An antibody approaching this site on a BolA/IbaG family iron-sulfur metabolism protein faces an awkward mixture. Acidic side chains, which are costly to pull out of water, lie among small nonpolar patches on the strands and at the end of the chain. A binder has to cover those patches without stranding the charges beside them.

The target sequence: MNQEELQAFLSEKLPDCSIRVSSPDGYHFEAEVVGERFEGMNRVKRQQTVYAVVSHLLADNTVHALSLKVRTPGEL

The starting antibody Fv: VH: EVQLQQSGAELVKPGASVKLSCKASGYTSSFFVMHWVKQRPGRGLEWIGRIFLGLGVKKYNEKFKSKATLTVDKPSSTAYMQLSSLTSEDSAVYYCARVELSGSIIKPYWGQGTTLTVSS VL: QAVVTQESALTTSPGETVTLTCRSSTGAVTESNYANWVQEKPDHLFTGLIGGTSNRAPGVPARFSGSLIGNKAALTITGAQTEDEAIYFCALRVNNVWVFGGGTKLTVL

Here is the predicted structure of the unmutated complex.
């Protein structure tokens, strides 16, 4: 799975969020997720929410490593 | 680097509407928030609202909810603020302020301001 | 409605350390208020300095630092310079809206 495919997948599963995925080496992924749904959530809960969407891709190693930056529009 | 060019000064009559613009040059990202800020002499700064380009979601200060309408035209990289039912209280300098995201880095940019004068 | 309060004016000298503060009427300022600091110089020249309490914007001199001190957000200028003479605004996010303080006029003599 490449960065464009992961970005499309996350956008489909989180349609209320704006998402940008990068993976310069094709192996380590970073996802930037911005959505109002994260308002009131701490960092751990935000990450758990996003990781739950891709847990099967991490478990079967379709995505080797994923780091997250999860924000709300209002924090900016 | 992004630069913000705001539209020129406006002189308008009470009761009219005006649409102020803020054009970004060097457009490179869909990951930004555009804020609008009002400044009157001796009264500091007031936050009007913001629009997040990615989803077009908006939030307004309650004071401005019925006064201001925020929009973005993606093809022209231009943000707009329409002010309606103008009164002398709307006379001010209006700024756009853009916050771009790049991983952990947050890049703020400010426009030069647009002076609005509402006079009978 | 939340009110954000800053010192109206402060005076310092070149080389000195000065701290500006930003207080909220709703309670202690925390990381969840995402304190921002903005500098206004003559002819309406605005520069974003600090966001998210302590994150210095790219290109901002290292002498500017943001923190929480007690129940307030703080902007510290370590080794003030004459070009730092300006008006400094803080903004706090309260209940999903941004509220500006009244601004602090910093004089560097």
């Amino acid at each position: 799975m490449n960065q464009e495919e992961l970005q499309a997948f996350l956008s489909e599963k989180l349609p209320d969020c704006s998402i940008r995925v990068s993976s310069p080496d094709g192996y380590h992924f970073e996802a930037e997720v911005v959505g109002e749904r994260f308002e009131g959530m701490n960092r751990v809960k935000r990450q758990q929410t996003v990781y739950a969407v891709v847990s099967h891709l991490l478990a079967d190693n379709t995505v080797h490593a994923l780091s997250l930056k999860v924000r709300t529009p209002g924090e900016l | 680097e992004v630069q913000l060019q705001q539209s020129g000064a406006e002189l308008v009559k009470p009761g009219a509407s005006v649409k102020l613009s803020c054009k970004a040059s060097g457009y490179t990202s869909s990951f930004f928030v555009m804020h609008w800020v009002k400044q009157r002499p001796g009264r500091g700064l007031e936050w009007i609202g913001r629009i997040f380009l990615g989803l077009g979601v908006k939030k307004y200060n309650e004071k401005f909810k019925s006064k201001a309408t925020l929009t973005v035209d993606k093809p022209s990289s231009t943000a707009y603020m329409q002010l309606s039912s103008l009164t002398s209280e709307d006379s001010a300098v209006y700024y756009c302020a853009r916050v771009e995201l790049s991983g952990s880095i947050i890049k703020p940019y400010w426009g030069q301001g647009t002076t609005l004068t509402v006079s009978s | 409605q939340a009110v954000v309060t800053q010192e109206s004016a402060l005076t310092t000298s070149p080389g000195e350390t000065v701290t500006l503060t930003c207080r909220s009427s709703t309670g202690a300022v925390t990381e969840s208020n995402y304190a921002n600091w903005v500098q206004e110089k003559p002819d309406h020249l605005f520069t974003g300095l600090i966001g998210g309490t302590s994150n210095r914007a790219p290109g901002v001199p290292a002498r500017f630092s943001g923190s929480l001190i007690g129940n307030k957000a703080a902007l510290t200028i370590t080794g003030a310079q004459t070009e730092d003479e300006a008006i400094y605004f803080c903004a706090l996010r309260v209940n999903n809206v941004w509220v500006f303080g009244g601004g602090t006029k910093l004089t560097v003599l």

The structures and binding effects described here are plausible, but all were computed and none was measured. Numbering runs sequentially along each chain. Antibody residues are marked heavy or light, and unmarked residues belong to the target.

In the starting model, heavy Phe31 and heavy Phe52 lay against the target's strands, and heavy Arg50 formed a salt bridge with Glu36. Both chains gathered around the target's tail, Pro73 to Leu76. Each mutant was compared with the baseline, the best design up to that point, beginning with this one.

Heavy His35Arg + Phe52Leu came out far behind in the prediction. Heavy His35 had hydrogen-bonded to the backbone of Leu76, and heavy Phe52 had covered Ser18, Val34 and Pro73. The mutant could not be placed reliably on the target. A long arginine may have crowded the tail, or leucine may have covered too little surface.

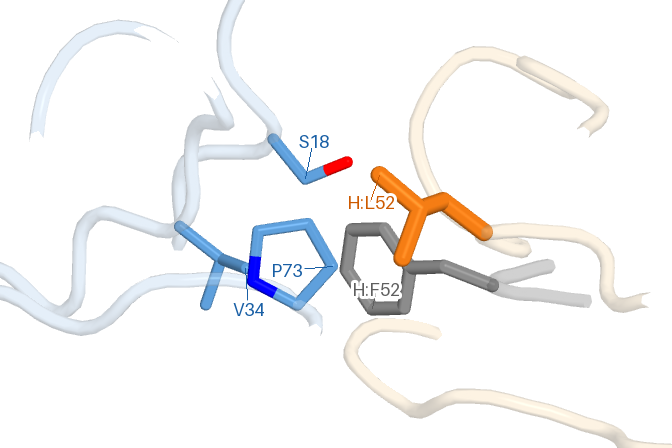
Heavy Phe52Leu near Ser18, Val34 and Pro73, with the old side chain gray, the new one orange and the target's residues blue. Here and below, any dashes link polar atoms that lie close in one sampled model; the description keeps to bonds found in a majority of the models.

With light Arg93Leu, the prediction came out about level, and the baseline stayed. The arginine had formed a salt bridge with Glu39 and a hydrogen bond to the Gly74 backbone, whereas leucine only grazed Gly74 and Glu75. Those polar bonds apparently added little overall, perhaps because water competes well for the same groups.

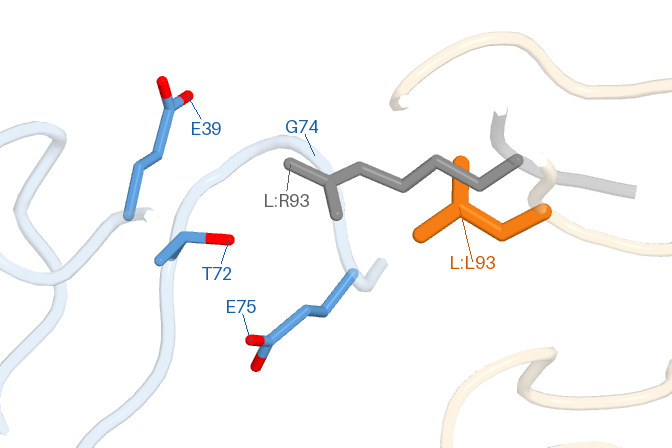
Light Arg93Leu beside target Glu39, Gly74 and Glu75.

Heavy Phe32Tyr + Ser104Gly with light Arg93Leu + Trp98Arg came out ahead in the prediction and became the baseline. Light Arg98 kept the tryptophan's hydrogen bond to the Gly74 backbone, and light Leu93 rested against Gly74, so the loop still carried a positive charge near the acidic tail. Where heavy Ser104 had brushed Lys69 and Arg71, glycine bonded to Glu32 through its backbone, while heavy Gly103 lost its bonds to Glu32 and Arg71. Heavy position 32 had no stable contact either way. Light Asn96 also picked up a hydrogen bond to Glu39. With so much moving, no single mutation could take the credit.

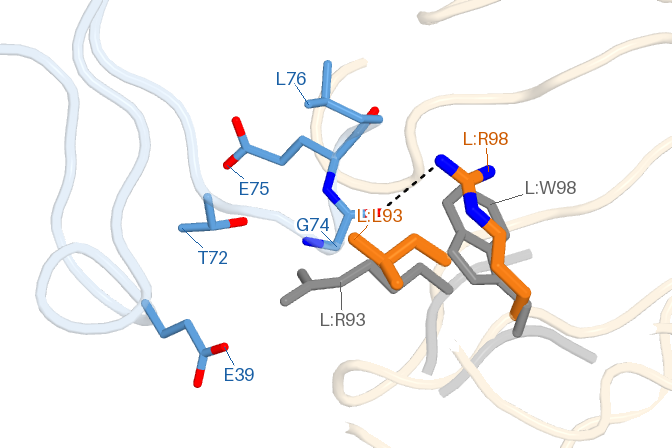
Light Arg93Leu and Trp98Arg with target Glu39, Gly74, Glu75 and Leu76.

Light Asn96Asp + Val97Leu also came out ahead in the prediction, and both mutations were carried forward. The asparagine's hydrogen bond to Glu39 gave way to an aspartate lying against Glu39 and close to the like charge of Glu36. Neither residue at light position 97 touched the target consistently. These contacts did not explain the gain.

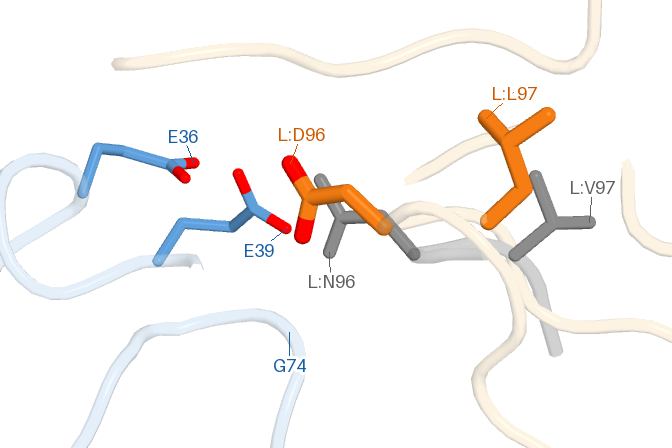
Light Asn96Asp and Val97Leu near target Glu36, Glu39 and Gly74.

Light Leu93Phe fell far behind in the prediction. Leucine had settled against Gly74 and Glu75, while the ring met Gly74 and Glu39. Across the interface, heavy Val33 lost Pro73, heavy Arg50 lost Gly74 and heavy Val57 lost Glu36. Since flexible arginine had been tolerated here, the likely trouble was a broad, rigid ring shifting the fit.

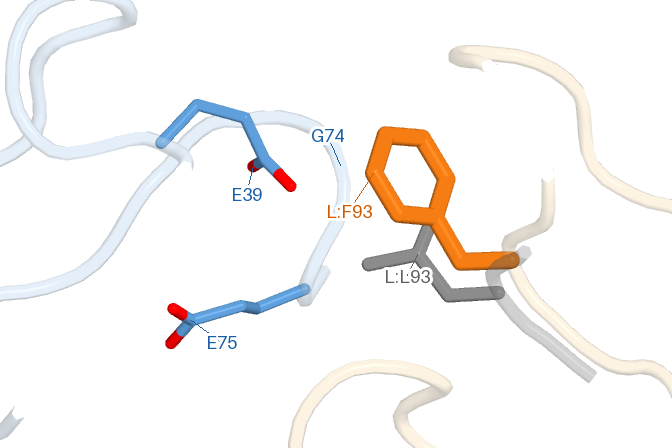
Light Leu93Phe among target Glu39, Gly74 and Glu75.

Heavy Val99Ile left the prediction essentially unchanged and was not kept. Both side chains nestled against Leu76, which suggested room for an extra carbon but no reward for it.

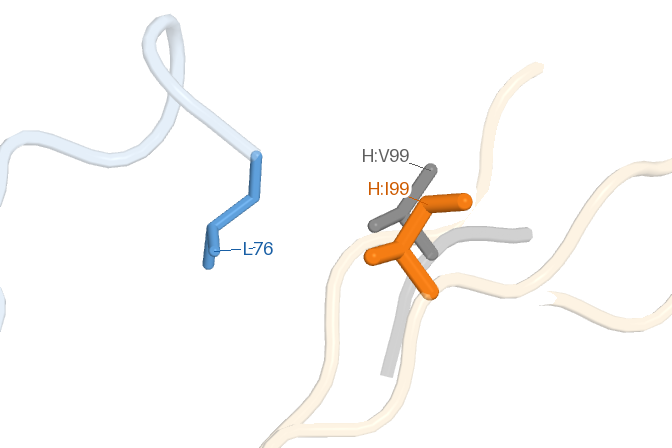
Heavy Val99Ile next to target Leu76.

Heavy Val33Lys came out far behind in the prediction. Valine had sat against Pro73 and Leu76, and with lysine there was no trustworthy model of the complex. However acidic the surrounding surface, this spot was nonpolar and probably had no room for a long, charged side chain.

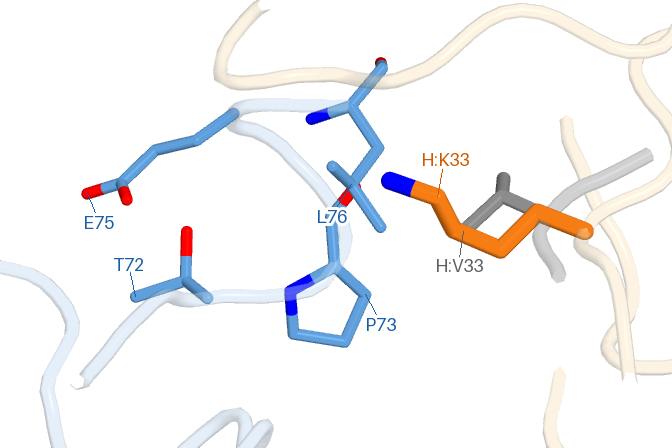
Heavy Val33Lys, laid onto the baseline's pose, near target Pro73, Glu75 and Leu76.

The prediction put heavy Val57Ser + Val99Pro with light Tyr34Arg + Arg98Tyr far behind. In the baseline, heavy Val57 touched Glu36, heavy Val99 touched Leu76, light Tyr34 hydrogen-bonded to Glu75, and light Arg98 bonded to the backbone of Gly74 and Glu75. No dependable pose emerged for the mutant. Disturbing the tail from several sides may have been too much, and proline could also have reshaped the heavy chain's third loop.

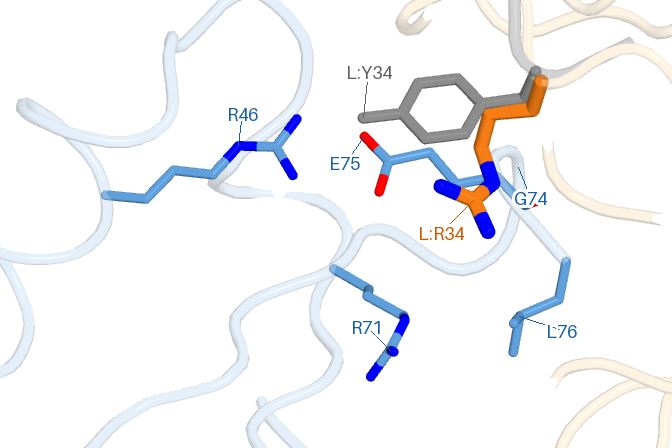
Light Tyr34Arg, laid onto the baseline's pose, with target Arg46, Arg71, Glu75 and Leu76.

Heavy Ser30Pro + Phe31Tyr + Ile106Val with light Arg98His landed far behind in the prediction. Heavy Phe31 had spanned Ser18, Arg20, Glu32 and Val34, but tyrosine reached only Ser18. Heavy Pro30 lost the serine's faint touch on Arg20, and the shorter heavy Val106 let go of Leu76. Light His98 leaned on Gly74 without the arginine's hydrogen bonds, and heavy His35 lost its bond to Leu76. Contacts thinned at both strands and tail, leaving the blame hard to assign.

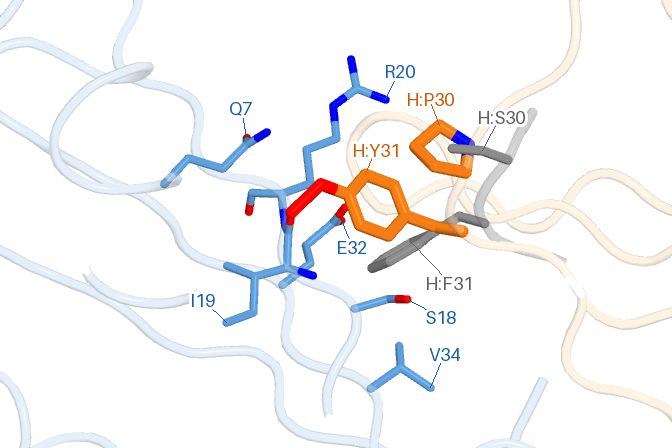
Heavy Phe31Tyr and Ser30Pro by target Ser18, Arg20, Glu32 and Val34.

Heavy Phe31Gly + Phe52Trp came out well behind too, by a large predicted margin. Tryptophan kept the phenylalanine's contacts with Ser18, Val34 and Pro73 and extended to Cys17 and Gly35. Glycine, having no side chain, left the patch under heavy position 31 uncovered. That loss was a plausible cause, although the larger ring might have brought strain of its own.

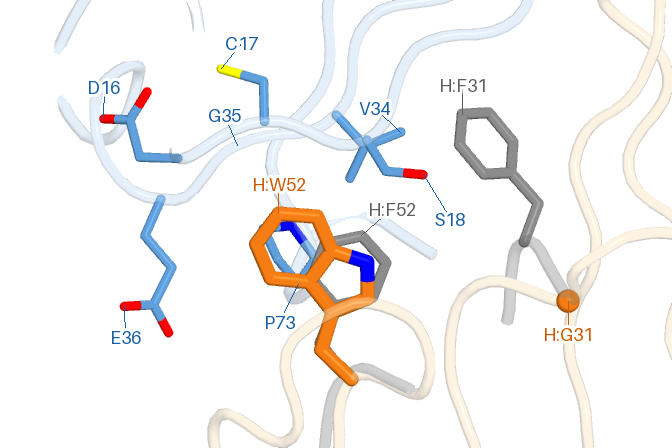
Heavy Phe52Trp and Phe31Gly with target Cys17, Ser18, Val34, Gly35 and Pro73.

Heavy Phe31Ile moved ahead in the prediction and became the baseline. Isoleucine retained Ser18, Arg20, Glu32 and Val34 and added Ile19, which phenylalanine had touched in the starting design. This patch evidently did not need an aromatic ring. A compact, branched side chain may have fitted more closely between Val34 and the carbon stems of the charged residues.

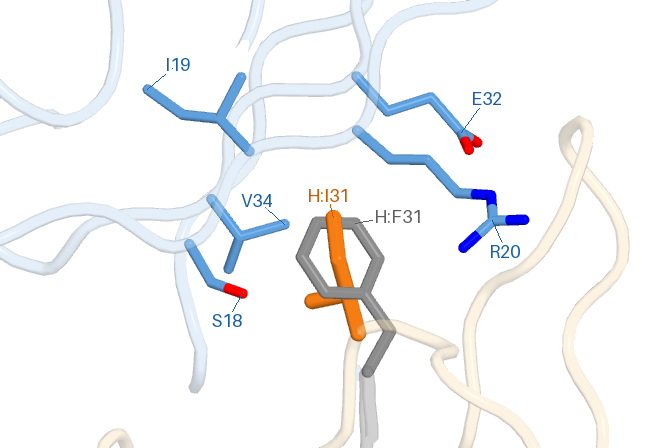
Heavy Phe31Ile against target Ser18, Ile19, Arg20, Glu32 and Val34.

Light Arg98Trp, a return to the starting residue, came out far behind in the prediction. Arginine had hydrogen-bonded to the backbone of both Gly74 and Glu75, while tryptophan bonded only to Gly74. Heavy Arg50 also lost Gly74, and light Asp96 drew away from Glu36 and Glu39. This single mutation showed that arginine mattered in this background, probably because its flexible, positive tip can serve neighboring backbone oxygens.

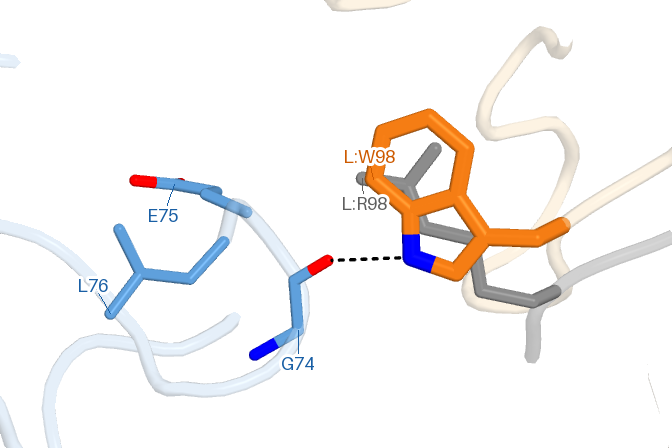
Light Arg98Trp at target Gly74, Glu75 and Leu76.

For heavy Leu101Ile with light Tyr34Gln + Asn36Glu + Asp96Ile, the prediction came out far behind. Heavy Ile101 met Glu32, Arg71 and Leu76 as leucine had, though heavy Gly103 lost the backbone bond to Glu32 that it had by then regained. Light Gln34 touched Glu75 without the tyrosine's hydrogen bond. Light Glu36 lost the asparagine's slight contact with Leu76, and light Ile96 only skimmed Glu39, where aspartate had rested. The missing hydrogen bonds and a new negative charge near the acidic tail were all possible causes.

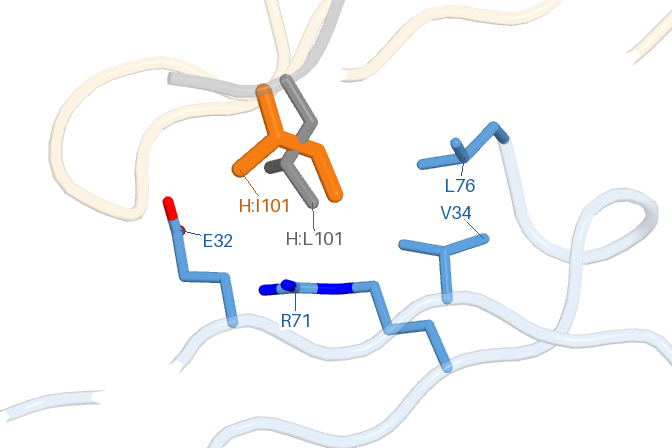
Heavy Leu101Ile with target Glu32, Val34, Arg71 and Leu76.

Heavy Val33Ala with light Asp96Asn dropped far behind in the prediction. Asparagine removed the like-charge pairing with Glu36 and Glu39 and restored the hydrogen bond to Glu39. Alanine, however, kept Leu76 and lost Pro73. Heavy Phe52 gained contact with Leu76, but heavy Ile31 slipped off Glu32 and Val34, and heavy Arg50 lost its salt bridge. A gap left by valine may have shifted the interface, though the asparagine could have contributed.

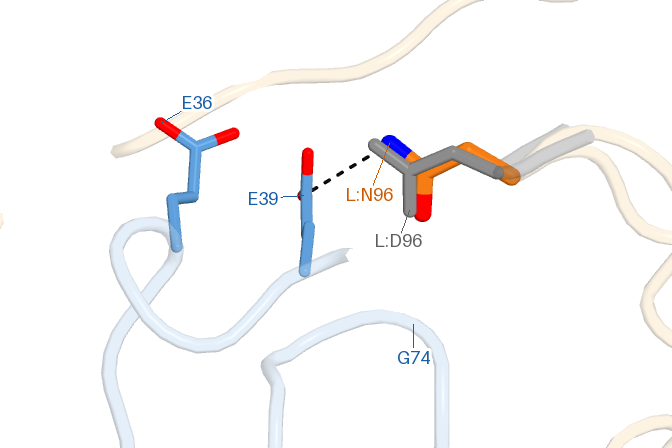
Light Asp96Asn near target Glu36, Glu39 and Gly74.

Heavy Ile31Leu + Phe52Val + Leu53Val with light Arg98Lys came out far behind in the prediction. Heavy Leu31 preserved the isoleucine's contacts. Heavy Val52 kept Pro73 but lost Ser18 and Val34, and heavy Val53 had a looser hold on Ser18 than leucine had. Light Lys98 merely brushed Leu76, with the bonds to Gly74 and Glu75 gone. A positive charge alone therefore did not reproduce the arginine's contacts, although its share of the setback was unknown.

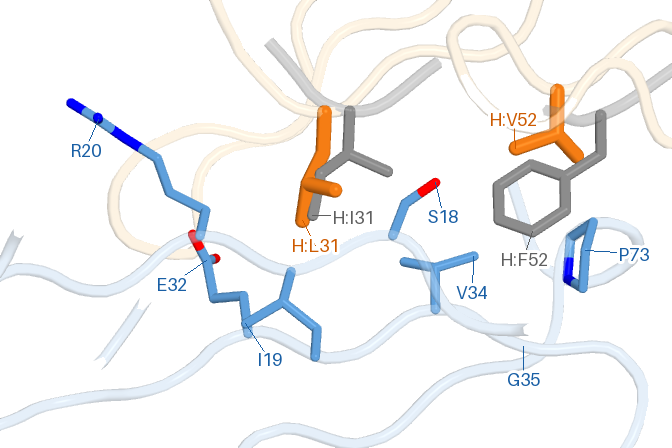
Heavy Ile31Leu and Phe52Val with target Ser18, Arg20, Val34 and Pro73.

The prediction placed heavy Phe52Ser with light Tyr34Ile + Leu93Gln + Asp96Ser far behind. Heavy Ser52 gave up Ser18 and Val34 and kept only Pro73. Light Ile34 touched Glu75 but had no hydroxyl to bond with it, and light Gln93 kept Gly74 while losing Glu75. Light Ser96 replaced the aspartate's like-charge contacts with a hydrogen bond to Glu39, which apparently could not offset the losses.

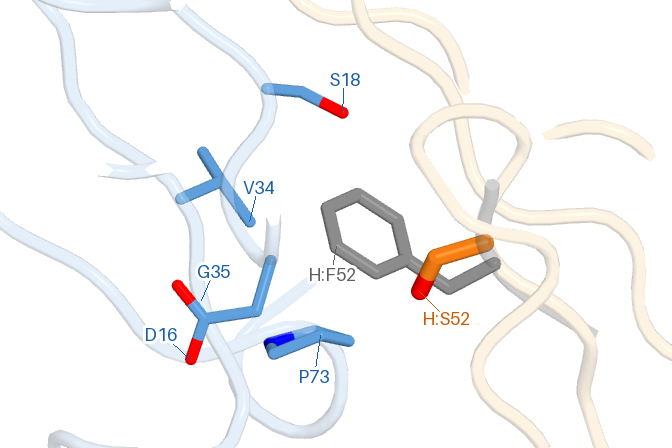
Heavy Phe52Ser near target Ser18, Val34 and Pro73.

Light Arg98Met came out behind in the prediction. Methionine is long and flexible but cannot donate a side-chain hydrogen bond, and it traded the bonds to Gly74 and Glu75 for a glancing contact with Leu76. Heavy Ile31 also lost Glu32. The setback was smaller than with tryptophan, which had kept a bond, so bulk probably mattered here as well.

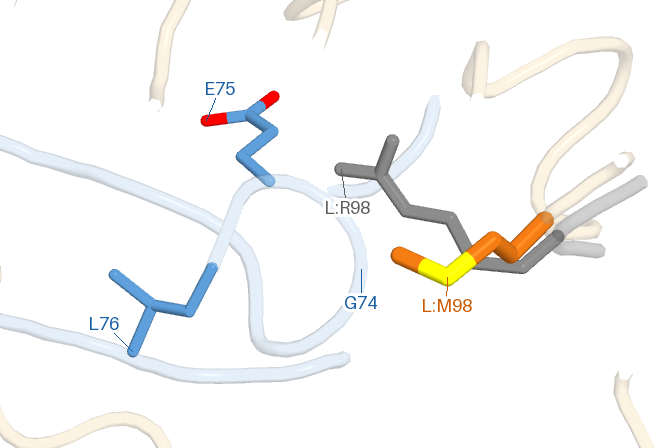
Light Arg98Met beside target Gly74, Glu75 and Leu76.

The best design overall carried heavy Phe31Ile + Phe32Tyr + Ser104Gly and light Arg93Leu + Asn96Asp + Val97Leu + Trp98Arg. It came out far ahead of the start in the prediction, with a confidently modelled interface.

Its sequence: VH: EVQLQQSGAELVKPGASVKLSCKASGYTSSIYVMHWVKQRPGRGLEWIGRIFLGLGVKKYNEKFKSKATLTVDKPSSTAYMQLSSLTSEDSAVYYCARVELSGGIIKPYWGQGTTLTVSS VL: QAVVTQESALTTSPGETVTLTCRSSTGAVTESNYANWVQEKPDHLFTGLIGGTSNRAPGVPARFSGSLIGNKAALTITGAQTEDEAIYFCALLVNDLRVFGGGTKLTVL

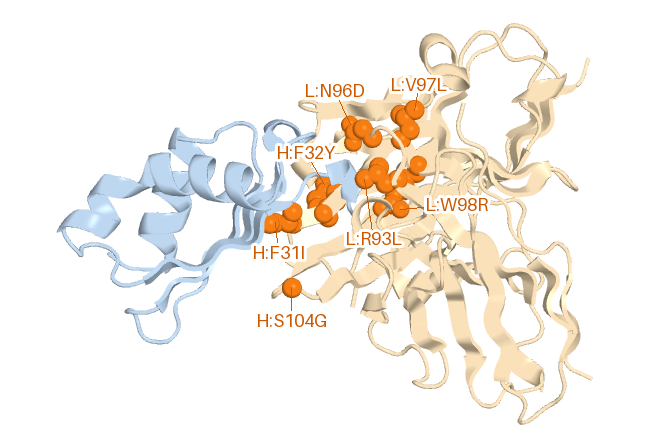
The whole final complex, with the target pale blue, the antibody pale orange and the side chains that differ from the start as orange spheres.

For this target, the predictions favored close nonpolar packing backed by well-placed hydrogen bonds. The clearest preferences were isoleucine at heavy position 31, over the strand patch around Ser18 and Val34, and arginine at light position 98, bonding to the backbone of Gly74 and Glu75. Around Pro73 and Leu76 they favored modest aliphatic side chains, with valine at heavy position 33 and valine or isoleucine at heavy position 99.

The best model also kept heavy Phe52 bridging strands and tail, heavy Leu101 against Arg71 and Leu76, and the backbones of heavy Gly103 and Gly104 bonded to Glu32. Heavy His35 bonded to Leu76, heavy Arg50 to Glu36 and light Tyr34 to Glu75. None of these was tested alone, so the case for them was less direct.

The predictions argued against lysine at heavy position 33, phenylalanine at light position 93, and tryptophan or methionine at light position 98. Matching every target acid with a positive charge appeared unnecessary: the salt bridge to Glu39 was dispensable, and the best design had light Asp96 right beside that glutamate.